# Nanobody variants against ribosomal protein uL24

Target, bacterial large ribosomal subunit protein uL24: MKIKTGDKVRVITGKEKGKEGAVLQVFPQLERVVVEGINLSTRHLRARSKDAPGQKIRFPAPIHISNVSLISAKSGKSGRVGYKIIEKDGVRTKIRVLRSKGTSEDIE

Starting nanobody, numbered sequentially along the chain: QLQLQESGPGLVKPSETLSLTCTVSGGSVSFSDYFWGWIRQPPGKGLEWIGHILFGRYATYNPSLENRVTISVDTSKNQFSLKLSSVTAADTAVYYCARATLLELRRGDLEAWYRGQGTLVTVSS

The two are predicted to dock like this:
Amino acid sequence: MKIKTGDKVRVITGKEKGKEGAVLQVFPQLERVVVEGINLSTRHLRARSKDAPGQKIRFPAPIHISNVSLISAKSGKSGRVGYKIIEKDGVRTKIRVLRSKGTSEDIE
Amino acid sequence: QLQLQESGPGLVKPSETLSLTCTVSGGSVSFSDYFWGWIRQPPGKGLEWIGHILFGRYATYNPSLENRVTISVDTSKNQFSLKLSSVTAADTAVYYCARATLLELRRGDLEAWYRGQGTLVTVSS
């Protein structure tokens, strides 16, 4: 998946636009990620009896990867994820790059 | 097969800190697909969610406890822990460490979460 756990991202749409955080969890088949401090949701559990009062459960809800941009830890630039092929000791490997306005930066 | 085992003192004096550790075997506390957390059941009462931690660093707590609770992870020992400060008799309960998926958190059905066998902690002079 283009975005990996541990990447820093910035929210680019919606009510939380401009917020940044580390990717905590990736859902590749859903194209969604959980980002630290972003999209915190609350599940309210109603009281079941006087001995089982109501309570709130909080969790970070996933957001679609189209709503975030990757931030390079090295340069601080944000952009889209691309790939390139490198060859080392005869082994071909695909690595991620960050593409930002005419520049490309290795992020692996 | 995944196993969760609670460990720690069964008796804690009022005003002190309750400290428990959950040892995870048959799985990894570092797996990003799971929330690792704590629930408790006071005598004669229902289950209460204490909190959980994702990816070893993002903890979320029950608002009624958040001023007194810390959950942390030791990835090298494959453990996570609970510290609850300034305890009173109201904190007497069976404490369970638990694992939840995001779907289980959204459903809020605490009784369905995978958990350890539990450990009784009594707060008493």

All structures and outcomes here were computed, and none was measured in an assay.

## Y58S and T60I

As a result of Y58S and T60I, predicted affinity was neither gained nor lost. In CDR2, Y58 had rested against target L24, E36, G37 and P60, whereas serine only grazed E36. Binder I60 kept threonine's contact with target R58. One substitution may have offset the other, and the starting design remained the running best.

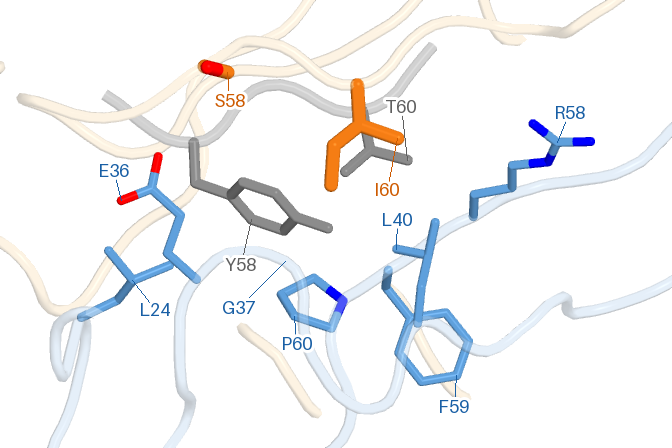
Y58S and T60I near target L24, E36, R58 and P60, with old side chains gray, new ones orange and target residues blue. Here and below, any dashes link polar atoms that lie close in one sampled model; the text follows the consensus of the predictions, so the two can differ.

## T60R and L110Y

With T60R and L110Y, the binder was expected to bind far less avidly. Binder T60 had lain against target R58, and CDR3 residue L110 against target I57, but the mutant could not be placed reliably. Repulsion between the two arginines was one possible cause, and crowding by the tyrosine another.

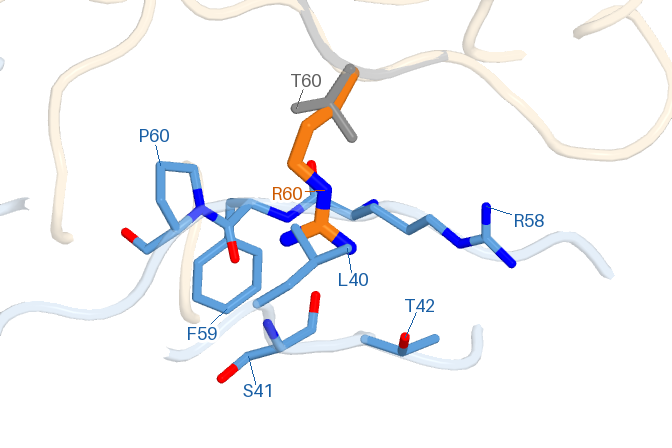
T60R laid onto the earlier pose, near target L40, R58 and P60.

## F35Y and E104Q

Modeling suggested that, upon F35Y and E104Q, the binder gained a great deal of affinity. In CDR1, Y35 kept phenylalanine's contact with target P60, added a hydrogen bond to that residue's backbone and reached target F27. Binder position 104 made no lasting contact before or after, so the new hydroxyl was the likelier contributor. Both substitutions were carried into the new running best.

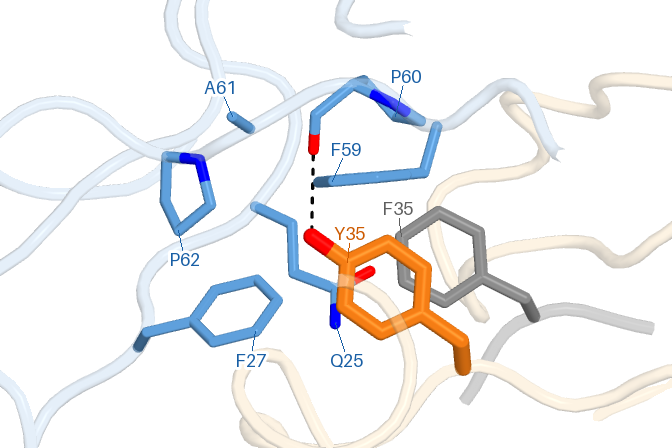
F35Y beside target Q25, F27 and P60.

## Y58I and Y61E

As a result of Y58I and Y61E, much predicted affinity was lost. In the running best, Y58 covered target L24 and P60, while nearby Y61 only brushed target R58. No dependable pose emerged for the mutant. A branched isoleucine may have been a poor replacement for the flat ring, although its effect was not isolated.

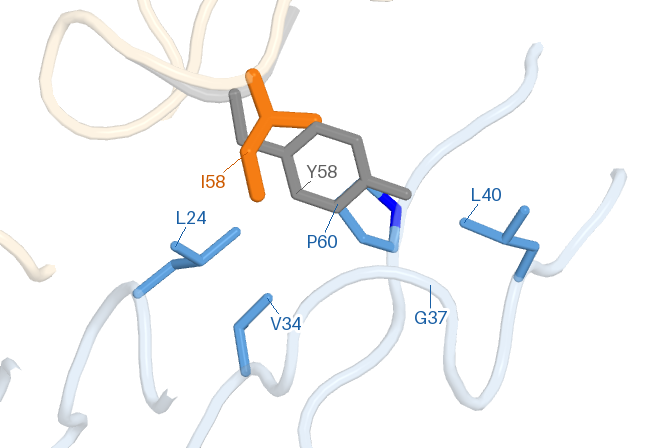
Y58I near target L24, G37 and P60.

## Y35F and L54V

With Y35F and L54V, the binder was predicted to hold the target far less tightly. Removing the hydroxyl at binder position 35 cost the hydrogen bond to target P60, and contact with target F27 also disappeared. In CDR2, L54 had reached target Q25, F27 and V34, but the shorter valine met P60 instead. Either change could have contributed to the decline.

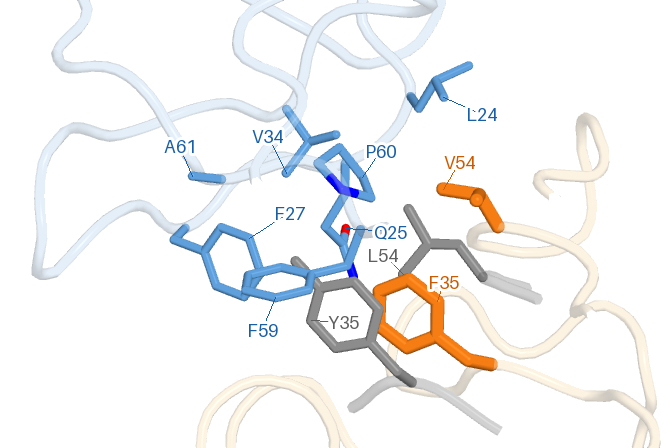
Y35F and L54V among target Q25, F27, V34 and P60.

## D33T and Y61Q

Modeling suggested that, upon D33T and Y61Q, the binder lost much of its affinity. CDR1 residue D33 had touched target F27 and Q29 and hydrogen-bonded to the Q29 backbone, while binder Y61 scarcely met the target. Losing the aspartate's contacts might have mattered, but the mutant's placement was too uncertain to tell.

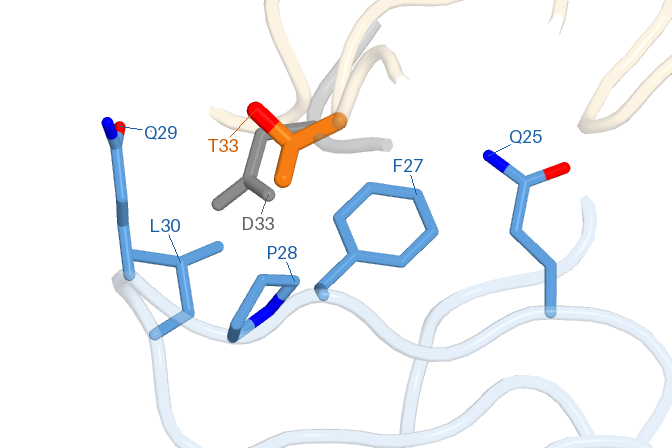
D33T superimposed on the earlier pose, beside target F27 and Q29.

## L102W and R106L

As a result of L102W and R106L, both in CDR3, computed affinity fell sharply. Binder L102 had fitted against target L30, F59 and P62. Binder R106 had leaned on target F59 and made a backbone hydrogen bond to target R43, despite lying near the like charge of target R32. The mutant had no trustworthy pose, perhaps because tryptophan was too large for the leucine's site.

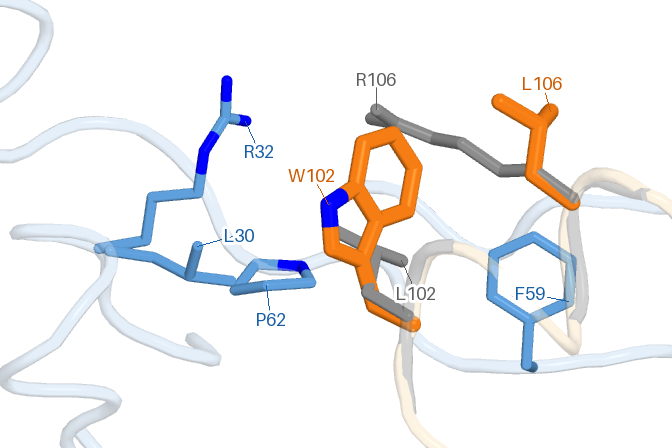
L102W and R106L laid onto the earlier pose, with target L30, R32, F59 and P62.

## L105T and E111D

With L105T and E111D, the binder was expected to bind much less avidly. In CDR3, L105 had contacted target F59, and E111 had formed a salt bridge with target R48. Both replacements were shorter and could have fallen short of these partners, though no reliable complex was available to show it.

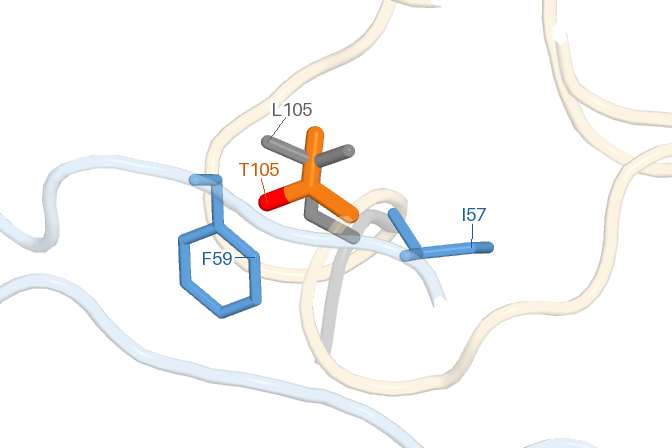
L105T overlaid on the earlier pose, near target I57 and F59.

## Y61A and R106E

Modeling suggested a large loss of affinity upon Y61A and R106E. Binder E106 kept the contacts with target R43 and F59 and removed the like-charge pairing with target R32, while binder A61 gained a backbone hydrogen bond to target R58. These local changes did not explain the result. The cost may have arisen in the framework, where G46 lost its hydrogen bond to target D51 and P63 left target K56 and R58.

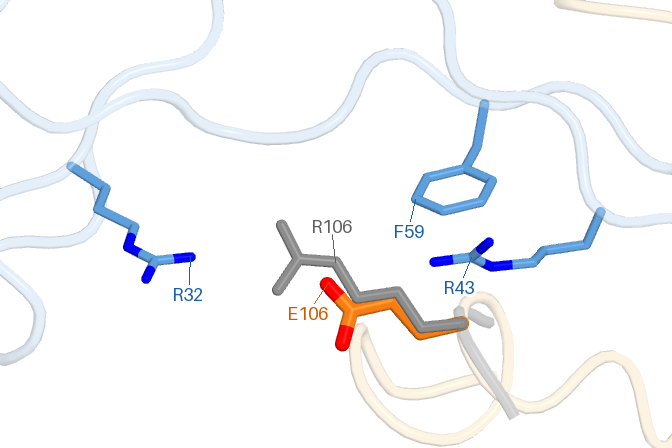
R106E beside target R32, R43 and F59.

## Y35F and R106Y

As a result of Y35F and R106Y, predicted affinity dropped steeply. The binder lacked both the hydroxyl that had bonded to target P60 and the arginine that had lain along target F59, and it found no convincing pose. This agreed with a role for the Y35 hydroxyl, although the reversal again came with a second substitution.

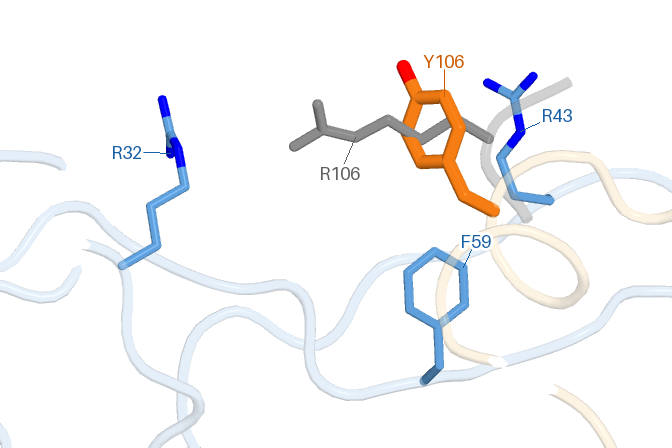
R106Y near target R32, R43 and F59.

## G108W and W113E

With G108W and W113E, the binder was predicted to bind far more weakly. In CDR3, G108 had skimmed target R43, L45 and I57, and W113 had covered I57. The mutant's position was uncertain. Tryptophan may have overfilled the glycine's space, and glutamate would be a poor partner for a nonpolar isoleucine.

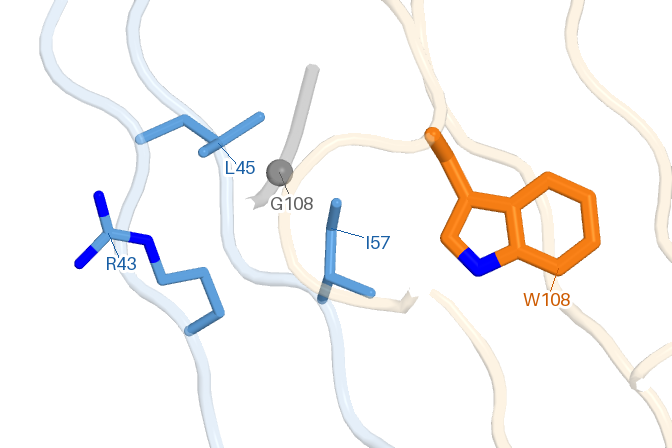
G108W laid onto the earlier pose, with target R43, L45 and I57.

## T60D and G108I

Modeling suggested that, upon T60D and G108I, affinity was greatly reduced. Binder T60 had touched target R58 and hydrogen-bonded to its backbone. Aspartate offered a complementary charge, yet no credible pose resulted. Position 60 may have needed nonpolar surface, or isoleucine may have strained CDR3 where glycine had only skirted the target.

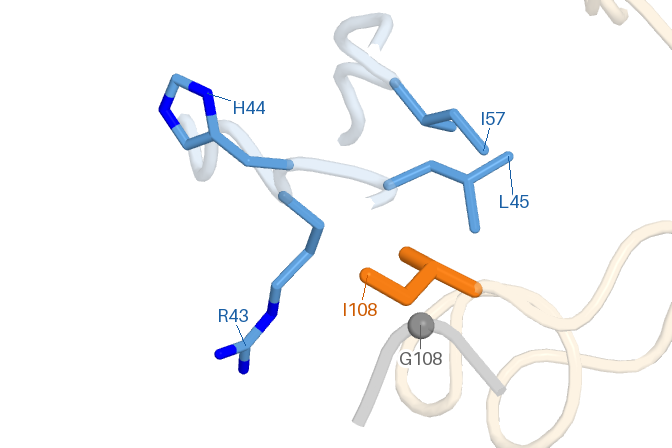
G108I near target R43, L45 and I57.

## F55A and G56Q

As a result of F55A and G56Q, predicted affinity was gained. Both CDR2 positions had made backbone hydrogen bonds to target Q25. Afterwards, A55 sat against target L24 and Q56 had no consistent partner, while binder R57 reached target L24 and binder D33 regained a backbone hydrogen bond to target Q25. The loop may have settled more comfortably without the bulky ring. Both substitutions joined the running best.

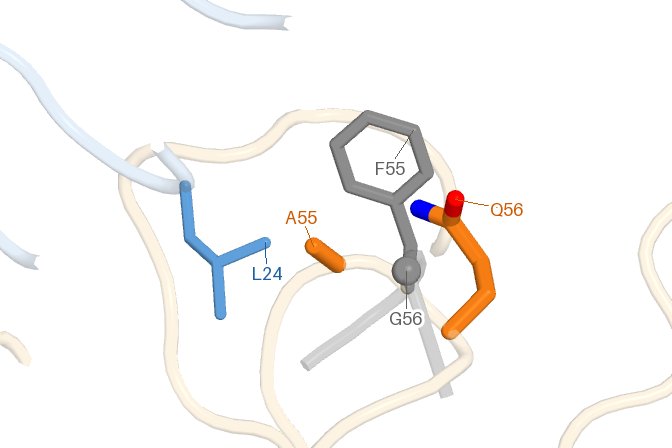
F55A and G56Q near target L24, with the old binder laid onto the new pose.

## T60Y and R106M

With T60Y and R106M, the binder was expected to bind less avidly. Binder Y60 extended its contacts from target R58 to L40 and P60, and binder M106 stayed on target F59. However, binder A55 and R57 left target L24, and binder D33 lost its bond to target Q25. The large ring may have gained its contacts by displacing the neighboring loops.

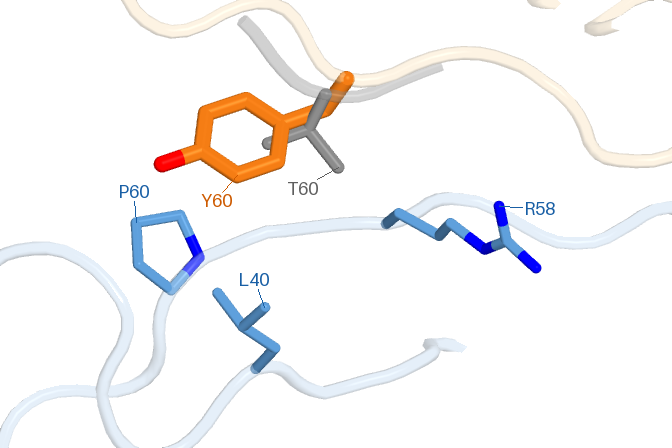
T60Y among target L40, R58 and P60.

## T60W and G108Y

Modeling suggested that, upon T60W and G108Y, the binder lost a great deal of affinity. Binder W60 spanned target L40, R58 and P60, and binder Y108 pressed on target R43 and L45, which glycine had hardly reached. The same contacts with target L24 and Q25 vanished as in the preceding mutant, again suggesting that added bulk shifted the binder.

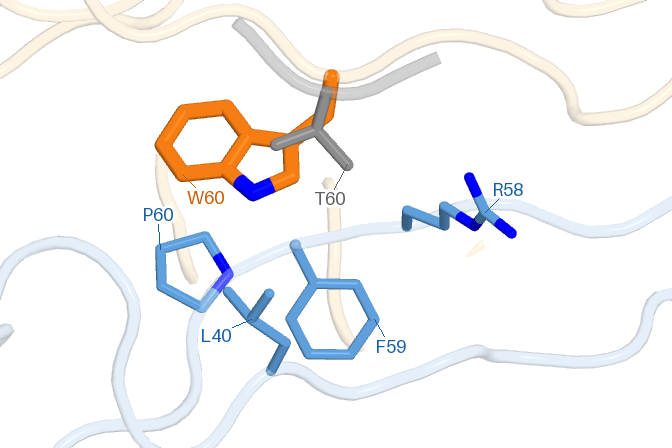
T60W beside target L40, R58 and P60.

## F31N and T60I

As a result of F31N and T60I, computed affinity rose. Binder I60 added target L40 and P60 to threonine's contact with R58, and unlike the aromatic replacements it left CDR2 on target L24. Binder Y58 and Y61 gained hydrogen bonds to target G37 and R58, respectively. CDR1 position 31 had no stable contact in either form, making isoleucine the more plausible cause, with its benefit perhaps masked earlier by Y58S. Both substitutions entered the running best.

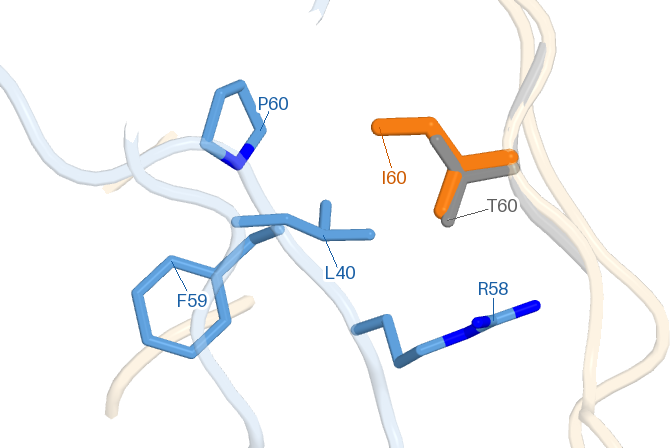
T60I among target L40, R58, F59 and P60.

## L102T and G108L

With L102T and G108L, the binder was predicted to bind less tightly. Binder T102 kept target F27 and hydrogen-bonded to target Q25, but gave up leucine's contacts with target F59 and P62, while binder Y35 lost its hold on Q25. Binder L108 engaged target R43, L45 and I57 as binder W113 left I57. The new contacts apparently did not repay those lost.

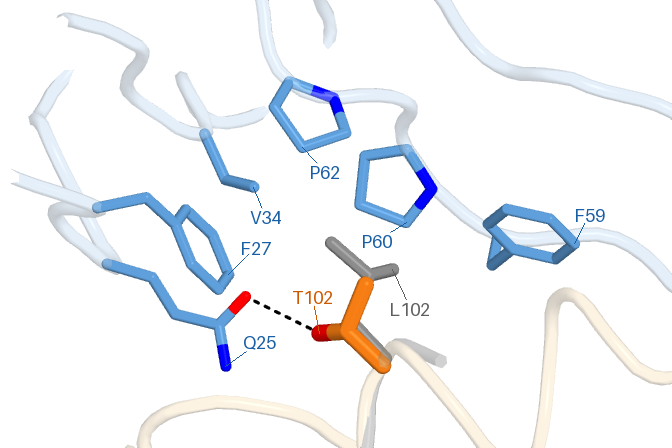
L102T near target Q25, F27, F59 and P62.

## L54Y and R107K

Modeling suggested that, upon L54Y and R107K, affinity fell a long way. Binder Y54 stayed on target L24 but exchanged Q25 for P60, whereas CDR3 position 107 only grazed target R43 in either form. Binder H52 and Y58 lost their hydrogen bonds to the target backbone, and binder R57 left target L24. The larger ring may have pushed CDR2 out of alignment.

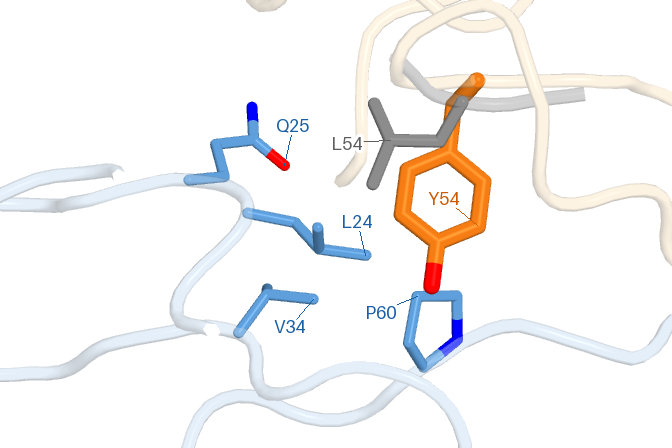
L54Y beside target L24, Q25 and P60.

## D33H and Y61E

As a result of D33H and Y61E, predicted affinity was essentially unchanged. Binder H33 made a backbone hydrogen bond to target Q25, which aspartate had only brushed. Binder position 61 lost its hydrogen bond to target R58, and framework E66 lost its salt bridge to the same residue. Tolerance of Y61E here hinted that Y58I had driven the earlier loss, though the backgrounds differed. Neither substitution was kept.

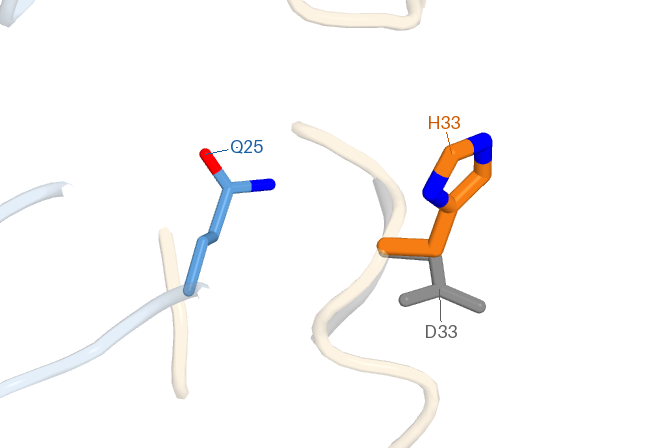
D33H beside target Q25.

## F31N, F35Y, F55A, G56Q, T60I and E104Q together

The best design overall carried these six substitutions. Its modeled interface was confident, and it was predicted to bind far better than the start.

Final sequence: QLQLQESGPGLVKPSETLSLTCTVSGGSVSNSDYYWGWIRQPPGKGLEWIGHILAQRYAIYNPSLENRVTISVDTSKNQFSLKLSSVTAADTAVYYCARATLLQLRRGDLEAWYRGQGTLVTVSS

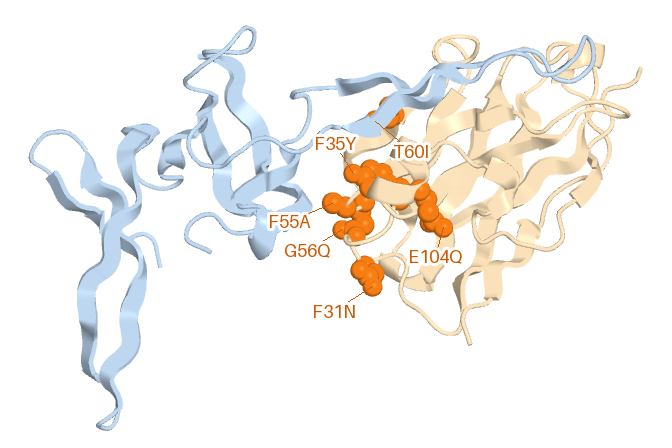
The final complex, with the target pale blue, the binder pale orange and side chains that differ from the start as orange spheres.

## What the predictions favored

The predictions favored a binder that covered nonpolar patches on the target's strands and hydrogen-bonded to the adjoining backbone. Tyrosine was preferred at binder position 35, with its ring on target P60 and its hydroxyl available to P60 or, in the final model, Q25. In CDR2, the preferred arrangement had L54 and a small A55 on target L24, an aromatic Y58 across target L24, E36, G37 and P60, and a medium-sized, nonpolar I60 against target L40, R58 and P60.

In CDR3, L102, L105 and the long R106 side chain covered target F59, while L110 and W113 covered target I57. Framework G46, L47, W49 and P63 held target D51 and the strand from Q55 to R58. Binder R57 and E66 supplied salt bridges to target E36 and R58, respectively.

Predicted losses accompanied charged or aromatic residues at binder position 60, removal of the Y35 hydroxyl, larger or smaller replacements for L54 and L102, and every replacement tried for R106 or G108. Because substitutions came in pairs, these preferences remained inferences. Overall, the models disfavored extra bulk that won local contacts at the expense of those elsewhere in the interface.